Target, mRNA interferase: MTPSVPRRRDVWMVNFNPGRGSEQRGLRPVLVIQNDVGNQYAATIIVAAITSTIRIYPVTVPLKQGQGGLKKPSMVNLAQILTVDKSRLRRRVGVLPPELINRVDAAIRISLDVGI

Starting nanobody binder, numbered sequentially along its chain: EVQLVESGGGVVQPGGSLRLSCAASGFTLSENNMSWVRQAPGKGPEWVSSIQADDGIALYADSVKGRFTISRDNSKNTLYLQMNSLRPEDTALYYCARDDDYFSDDEYAYSSQGTLVTVSS

Each binding verdict rests on a predicted interface, so structures and outcomes alike are computed, not measured.

## Mutant 1

Does changing the binder's Asp99 to Gln, Phe103 to Leu and Glu107 to Trp hurt binding?

Prediction: Yes, badly, so the starting design remains our template, the best so far. There, Asp99 touches target Ser52 and Lys72, Phe103 lies against target Pro29 and Leu70, and Glu107 pairs with target Arg91. The mutant has no reliable placement, and we cannot blame any single edit.

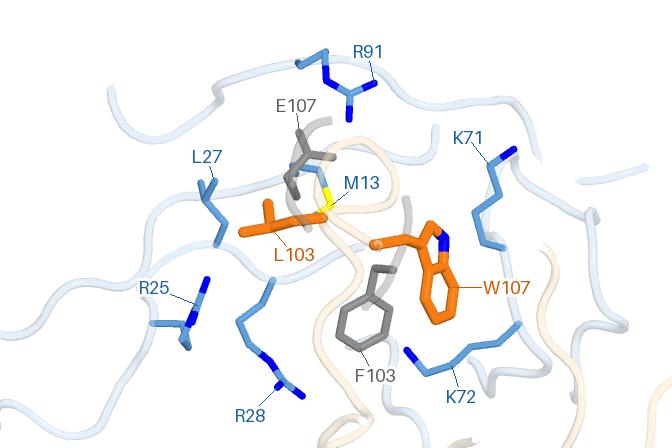
Phe103 to Leu and Glu107 to Trp laid onto the template's pose near target Met13, Lys71 and Arg91, with old side chains gray, new ones orange and target residues blue. In every panel, a dashed line is a polar contact in that particular model; the discussion ignores those that don't recur across predictions.

## Mutant 2

Do Asn33 to Gln, Asp55 to Gly and Tyr102 to Phe strengthen binding?

Prediction: No, it weakens. In the template, Asn33 hydrogen-bonds to target Ser52 and Thr53, Asp55 forms a salt bridge with target Arg55, and Tyr102 rests on target Lys71. Disturbing the polar contacts may be costly, but the mutant's arrangement is uncertain.

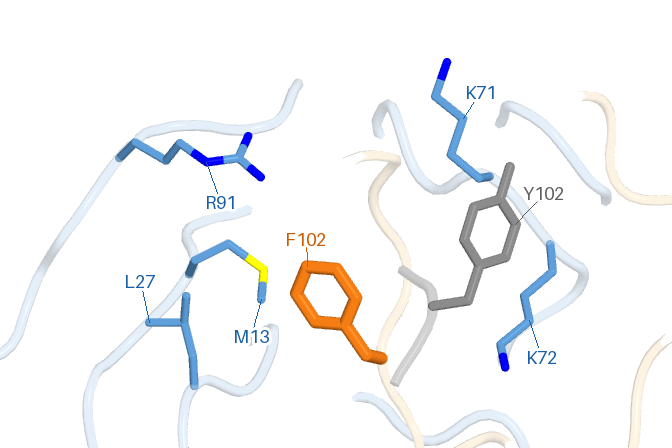
Tyr102 to Phe, with target Lys71 and Lys72.

## Mutant 3

Where does a mutant with Asp101 to Gly, Asp105 to Tyr and Asp106 to Thr land relative to the template?

Prediction: Below it. Asp101 has no stable partner, but Asp105 and Asp106 pair with target Lys71 and Arg91. Stripping negative charge beside this basic patch may explain the loss, though no dependable pose confirms it.

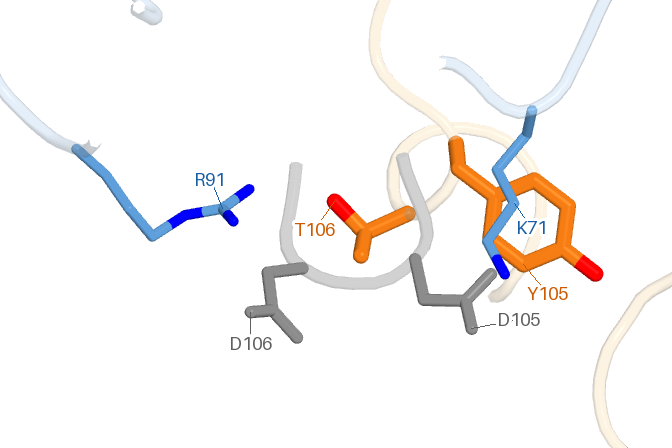
Asp105 to Tyr and Asp106 to Thr on the template's pose, with target Lys71 and Arg91.

## Mutant 4

Would ordering Asp100 to Glu give us a better binder?

Prediction: No, an equivalent one, and we keep the template. Asp100 grazes target Arg28 and Ser52, while the longer Glu grazes target Arg25 and Arg28. Binder Asp106 also loses its salt bridge to target Arg91, suggesting that this pairing is dispensable.

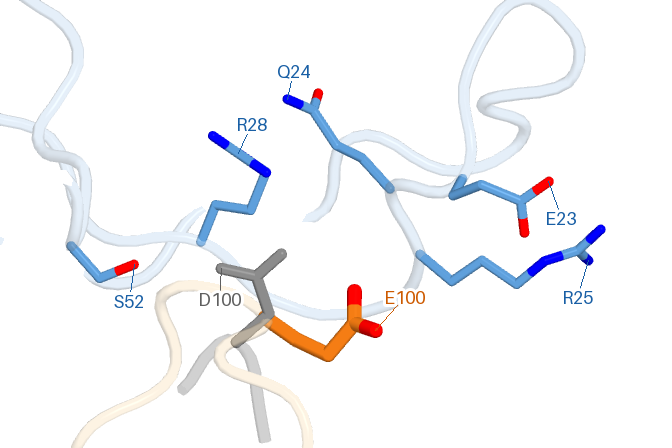
Asp100 to Glu, with target Arg25, Arg28 and Ser52.

## Mutant 5

Does Phe103 to Tyr hurt binding?

Prediction: No, binding is essentially unchanged, and Phe stays. With its added hydroxyl, the ring leaves target Pro29 and Leu70 for target Lys72, and the backbone hydrogen bond to target Lys71 disappears. The new packing may offset those losses.

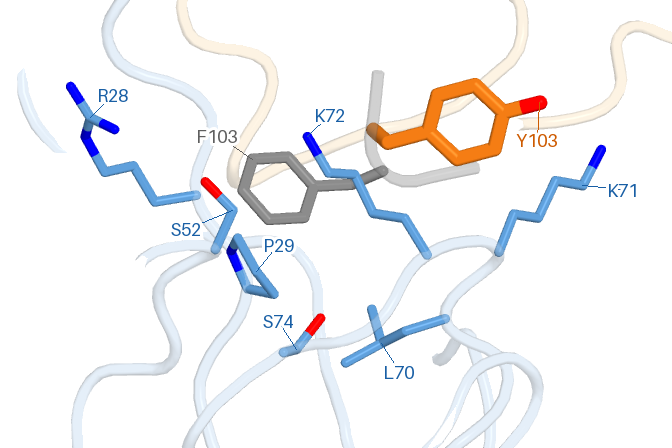
Phe103 to Tyr, with target Pro29, Leu70 and Lys72.

## Mutant 6

Do Leu59 to Val, Asp100 to Arg and Asp101 to Gln tighten binding?

Prediction: No, they loosen it. Leu59 sits against target Pro73, which the shorter Val may struggle to reach, and Arg100 could bring positive charge near target Arg28. Both explanations are guesses, since the mutant cannot be placed reliably.

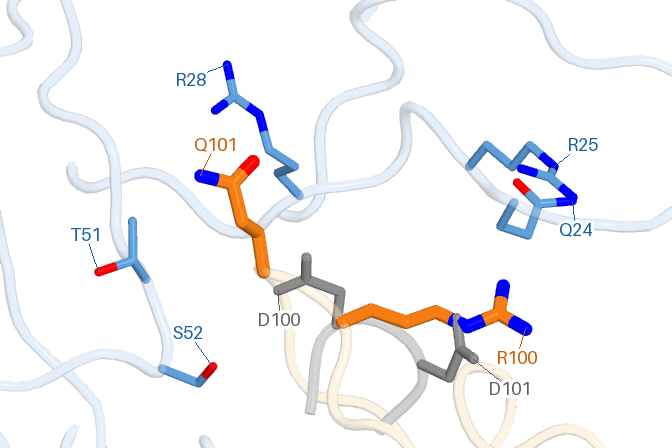
Asp100 to Arg and Asp101 to Gln, with target Arg25, Arg28 and Ser52.

## Mutant 7

Where does Phe103 to Trp land relative to the template?

Prediction: Above it, and this becomes the new template. Trp keeps the contact with target Pro29 and the backbone bond to target Lys71. It gives up target Leu70 but reaches target Met13, Thr51, Ser52 and Lys72. The larger indole probably fills this surface more completely.

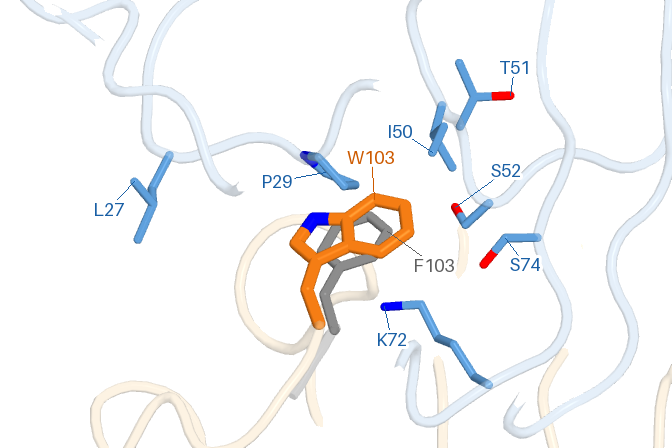
Phe103 to Trp, with target Pro29, Thr51, Ser52 and Lys72.

## Mutant 8

Would ordering Leu59 to Ile improve on what we have?

Prediction: No, it gives a worse binder. Both side chains lean on target Pro73, so the contacts do not explain the difference. Ile branches closer to the backbone, which might fit less comfortably.

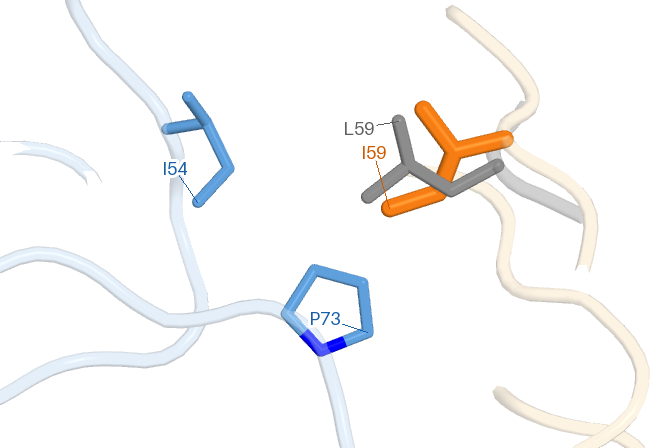
Leu59 to Ile, with target Ile54 and Pro73.

## Mutant 9

Does Asp54 to Asn weaken binding?

Prediction: No, it stays about the same, and the template stands. The neutral amide loses the salt bridge to target Arg55 and finds no lasting replacement. Binder Asp55 pairs with the same arginine, perhaps making Asp54 redundant.

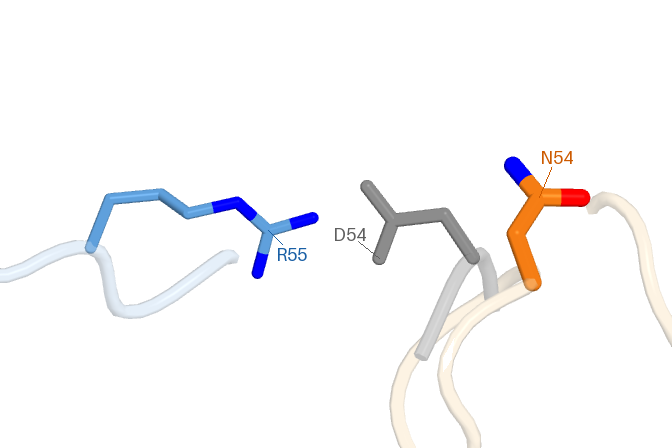
Asp54 to Asn, with target Arg55.

## Mutant 10

Do Asp54 to Thr, Leu59 to Gly and Ser104 to Arg strengthen binding?

Prediction: No, it becomes far weaker. No trustworthy pose emerges, so we reason from the template. Gly has no side chain to offer target Pro73, and Arg104 replaces a hydrogen-bond partner of target Arg91 with a like charge. Losing Asp54's charge alone is tolerated in mutant 9.

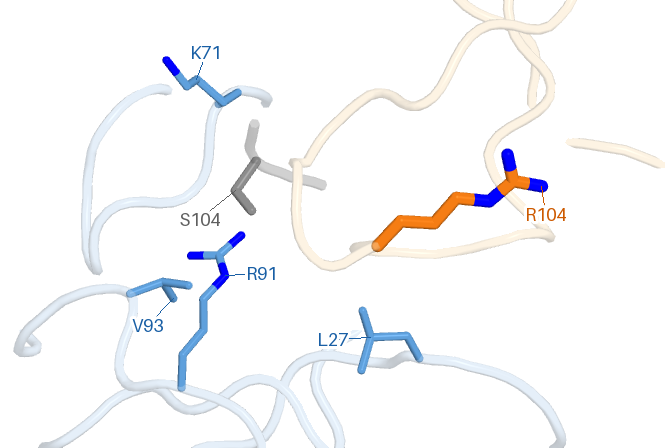
Ser104 to Arg on the template's pose, with target Lys71, Arg91 and Val93.

## Mutant 11

Where do Asp55 to Thr, Asp100 to Glu and Tyr102 to Arg leave us relative to the template?

Prediction: Below it. Thr55 loses the salt bridge to target Arg55, and binder Gln52 slips off target Thr53. Arg102 keeps the backbone bond to target Lys72 but lacks the ring's packing against target Lys71. Glu100 only brushes target Arg28, so the other edits are likelier causes.

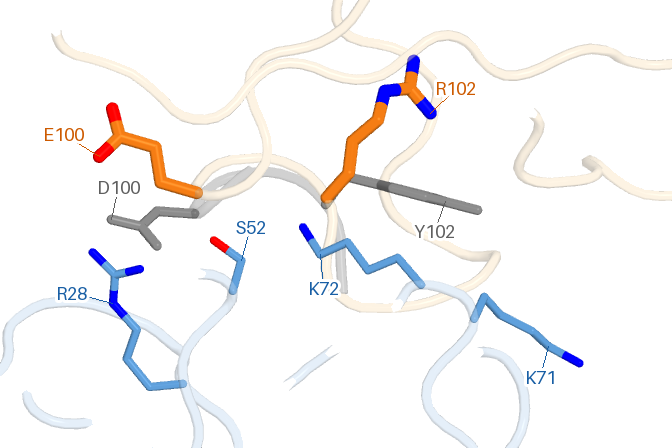
Asp100 to Glu and Tyr102 to Arg, with target Arg28, Lys71 and Lys72.

## Mutant 12

Would ordering Asn33 to Leu, Asp99 to Glu and Ser104 to Asp get us a better binder?

Prediction: No, a far worse one. Leu cannot reproduce Asn33's hydrogen bonds to target Ser52 and Thr53, and Glu99 may crowd target Ser52 and Lys72. With the complex unresolved, we cannot tell whether Asp104 takes over Ser104's bond to target Arg91.

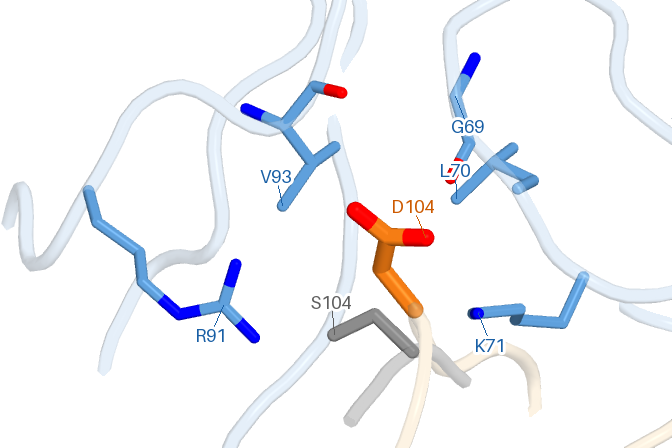
Ser104 to Asp on the template's pose, with target Lys71 and Arg91.

## Mutant 13

Does Trp103 to Leu hurt binding?

Prediction: Yes, it does. The binder shifts, and Leu meets target Arg25 instead of the broad patch around target Pro29. Binder Tyr102 trades target Lys71 for target Pro29 and Ser74, while binder Asp99 releases target Lys72. An aromatic ring at 103 seems to anchor the loop.

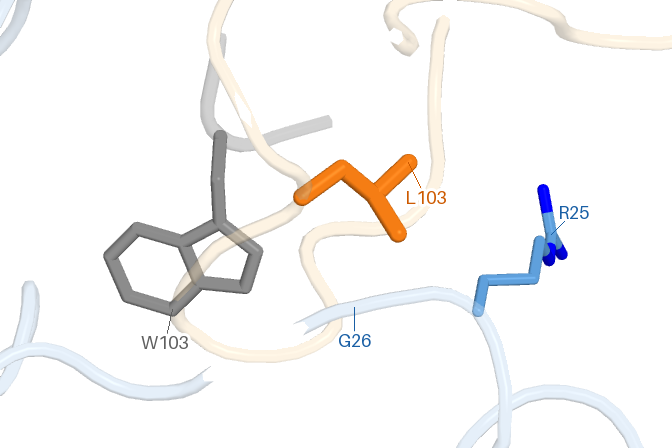
Trp103 to Leu, with the template laid onto the new pose beside target Arg25 and Gly26.

## Mutant 14

Do Asp55 to Asn, Tyr102 to Gly and Trp103 to Tyr make binding stronger?

Prediction: No, much weaker. These edits remove a charge facing target Arg55, delete the ring against target Lys71 and shrink the one against target Pro29. The losses plausibly add up, although the new contacts are too uncertain to read.

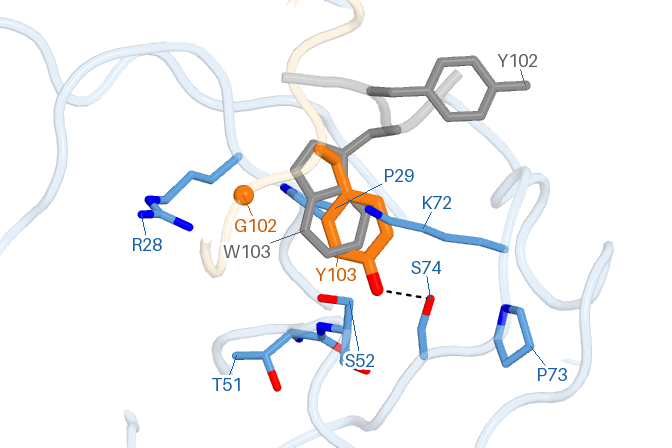
Trp103 to Tyr and Tyr102 to Gly, with target Pro29, Ser52 and Lys72.

## Mutant 15

Where does Tyr102 to Trp stand against the template?

Prediction: Above it, so Trp102 joins Trp103 in the template. It preserves the packing against target Lys71 and the backbone bond to target Lys72, and now also lies against that second lysine. A broad indole likely suits the long hydrocarbon stems of these side chains.

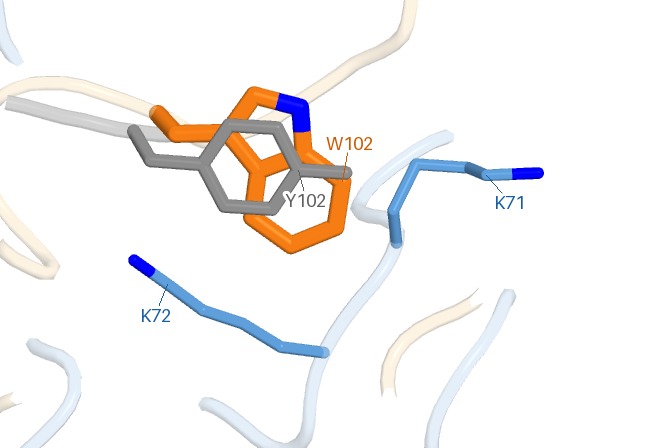
Tyr102 to Trp, with target Lys71 and Lys72.

## Mutant 16

Would ordering Tyr110 to Asp give us a better binder?

Prediction: No, a worse one. Neither residue steadily touches the target, yet binder Asp99 loses its contacts with target Ser52 and Lys72. The effect looks indirect, perhaps through a change in the loop's shape.

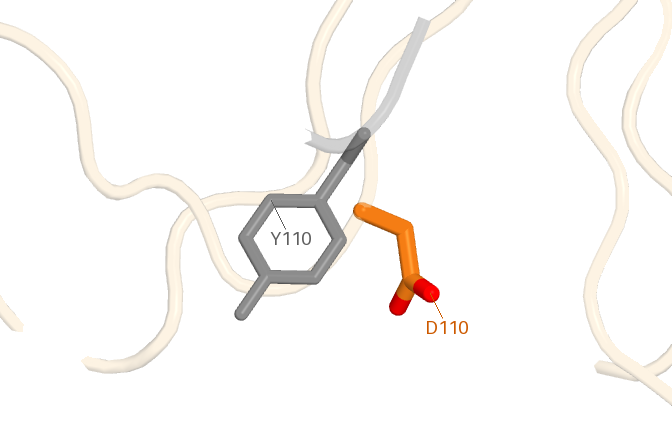
Tyr110 to Asp, with the template laid onto the new pose and no target residue close enough to draw.

## Mutant 17

Do Leu29 to Phe, Asp99 to Ser and Tyr110 to Arg hurt binding?

Prediction: No, they help, and all three enter the template. Ser99 keeps the backbone bond to target Lys72 but gives up Asp's salt bridge and packing there, along with its contacts to target Ser52. Binder Asp100 now hydrogen-bonds to that serine. Binder positions 29 and 110 make no steady target contact before or after. The loop may settle better, but no single edit can take the credit.

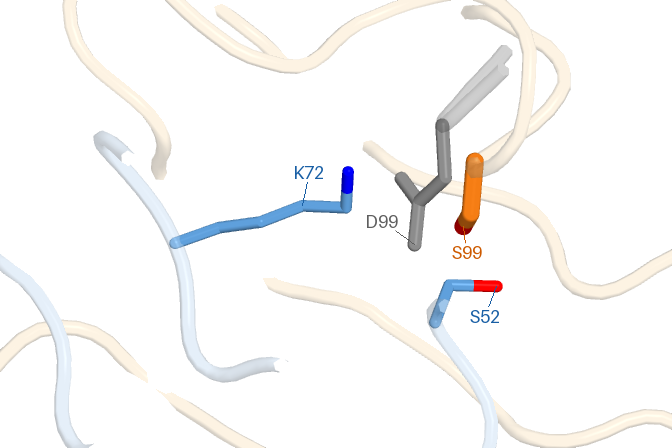
Asp99 to Ser, with target Ser52 and Lys72.

## Mutant 18

Do Gln52 to Pro, Leu59 to Asn and Ser99 to Phe strengthen binding?

Prediction: No, it weakens sharply. Pro cannot supply Gln52's hydrogen bond to the backbone of target Ile54, Asn is a polar partner for target Pro73, and Phe may be too bulky beside target Lys72. Without a credible pose, these remain inferences.

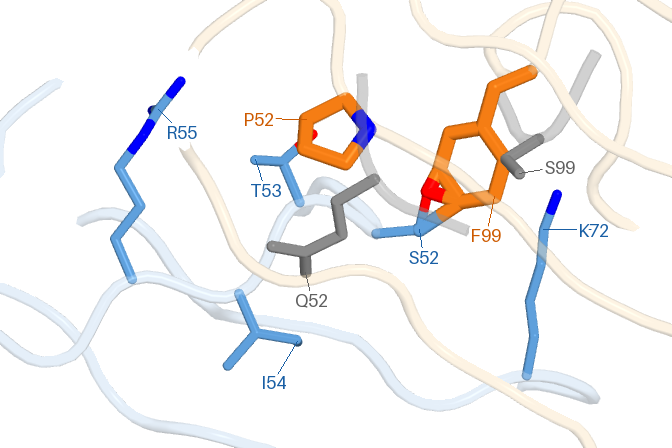
Ser99 to Phe and Gln52 to Pro, with target Thr53, Ile54 and Lys72.

## Mutant 19

Where does Asp101 to Gln land relative to the template?

Prediction: Below it. Asp101 has no persistent contact and Gln merely skims target Arg28, so direct contacts explain little. The negative charge may help shape the loop or attract this basic surface from a distance.

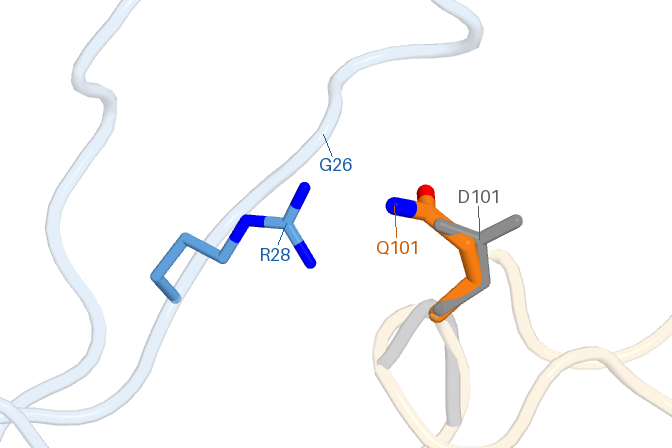
Asp101 to Gln, with target Gly26 and Arg28.

## What does this target want?

The best design is mutant 17: EVQLVESGGGVVQPGGSLRLSCAASGFTFSENNMSWVRQAPGKGPEWVSSIQADDGIALYADSVKGRFTISRDNSKNTLYLQMNSLRPEDTALYYCARSDDWWSDDEYARSSQGTLVTVSS

It carries Leu29 to Phe, Asp99 to Ser, Tyr102 to Trp, Phe103 to Trp and Tyr110 to Arg. Its interface is confidently modelled, and its predicted binding is far better than the starting design's.

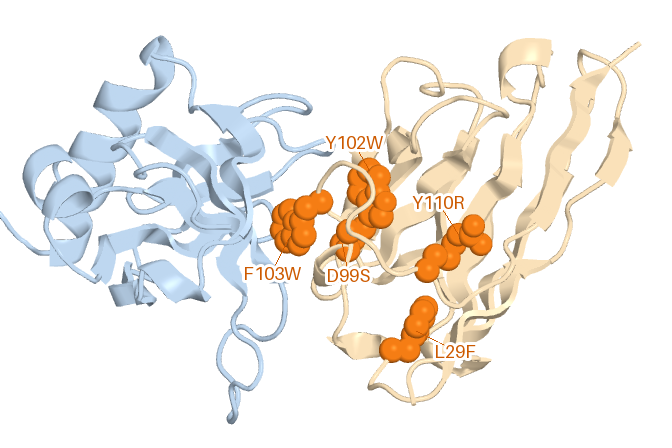
The whole final complex, with the target pale blue, the binder pale orange and side chains that differ from the start as orange spheres.

The predictions most clearly favor large aromatics at binder positions 102 and 103: one Trp against target Lys71 and Lys72, the other across the patch around target Pro29 and Ser52. They also favor Leu59 against target Pro73, which the unedited binder Trp47 shares, and Asp at 101. Ser99 is supported only together with Phe29 and Arg110.

Around this core, the modelled binder keeps polar partners: Asn33, Gln52 and Asp100 for target Ser52 through Ile54, an acid for target Arg55, and Ser104 and Glu107 for target Arg91. Most are tested only in combination, so their individual worth is less certain.

The predictions disfavor Leu at 103, Ile at 59, Gln at 101 and Asp at 110. More tentatively, they argue against enlarging residue 99, stripping several acids from its loop, or placing Arg directly opposite the target's basic residues.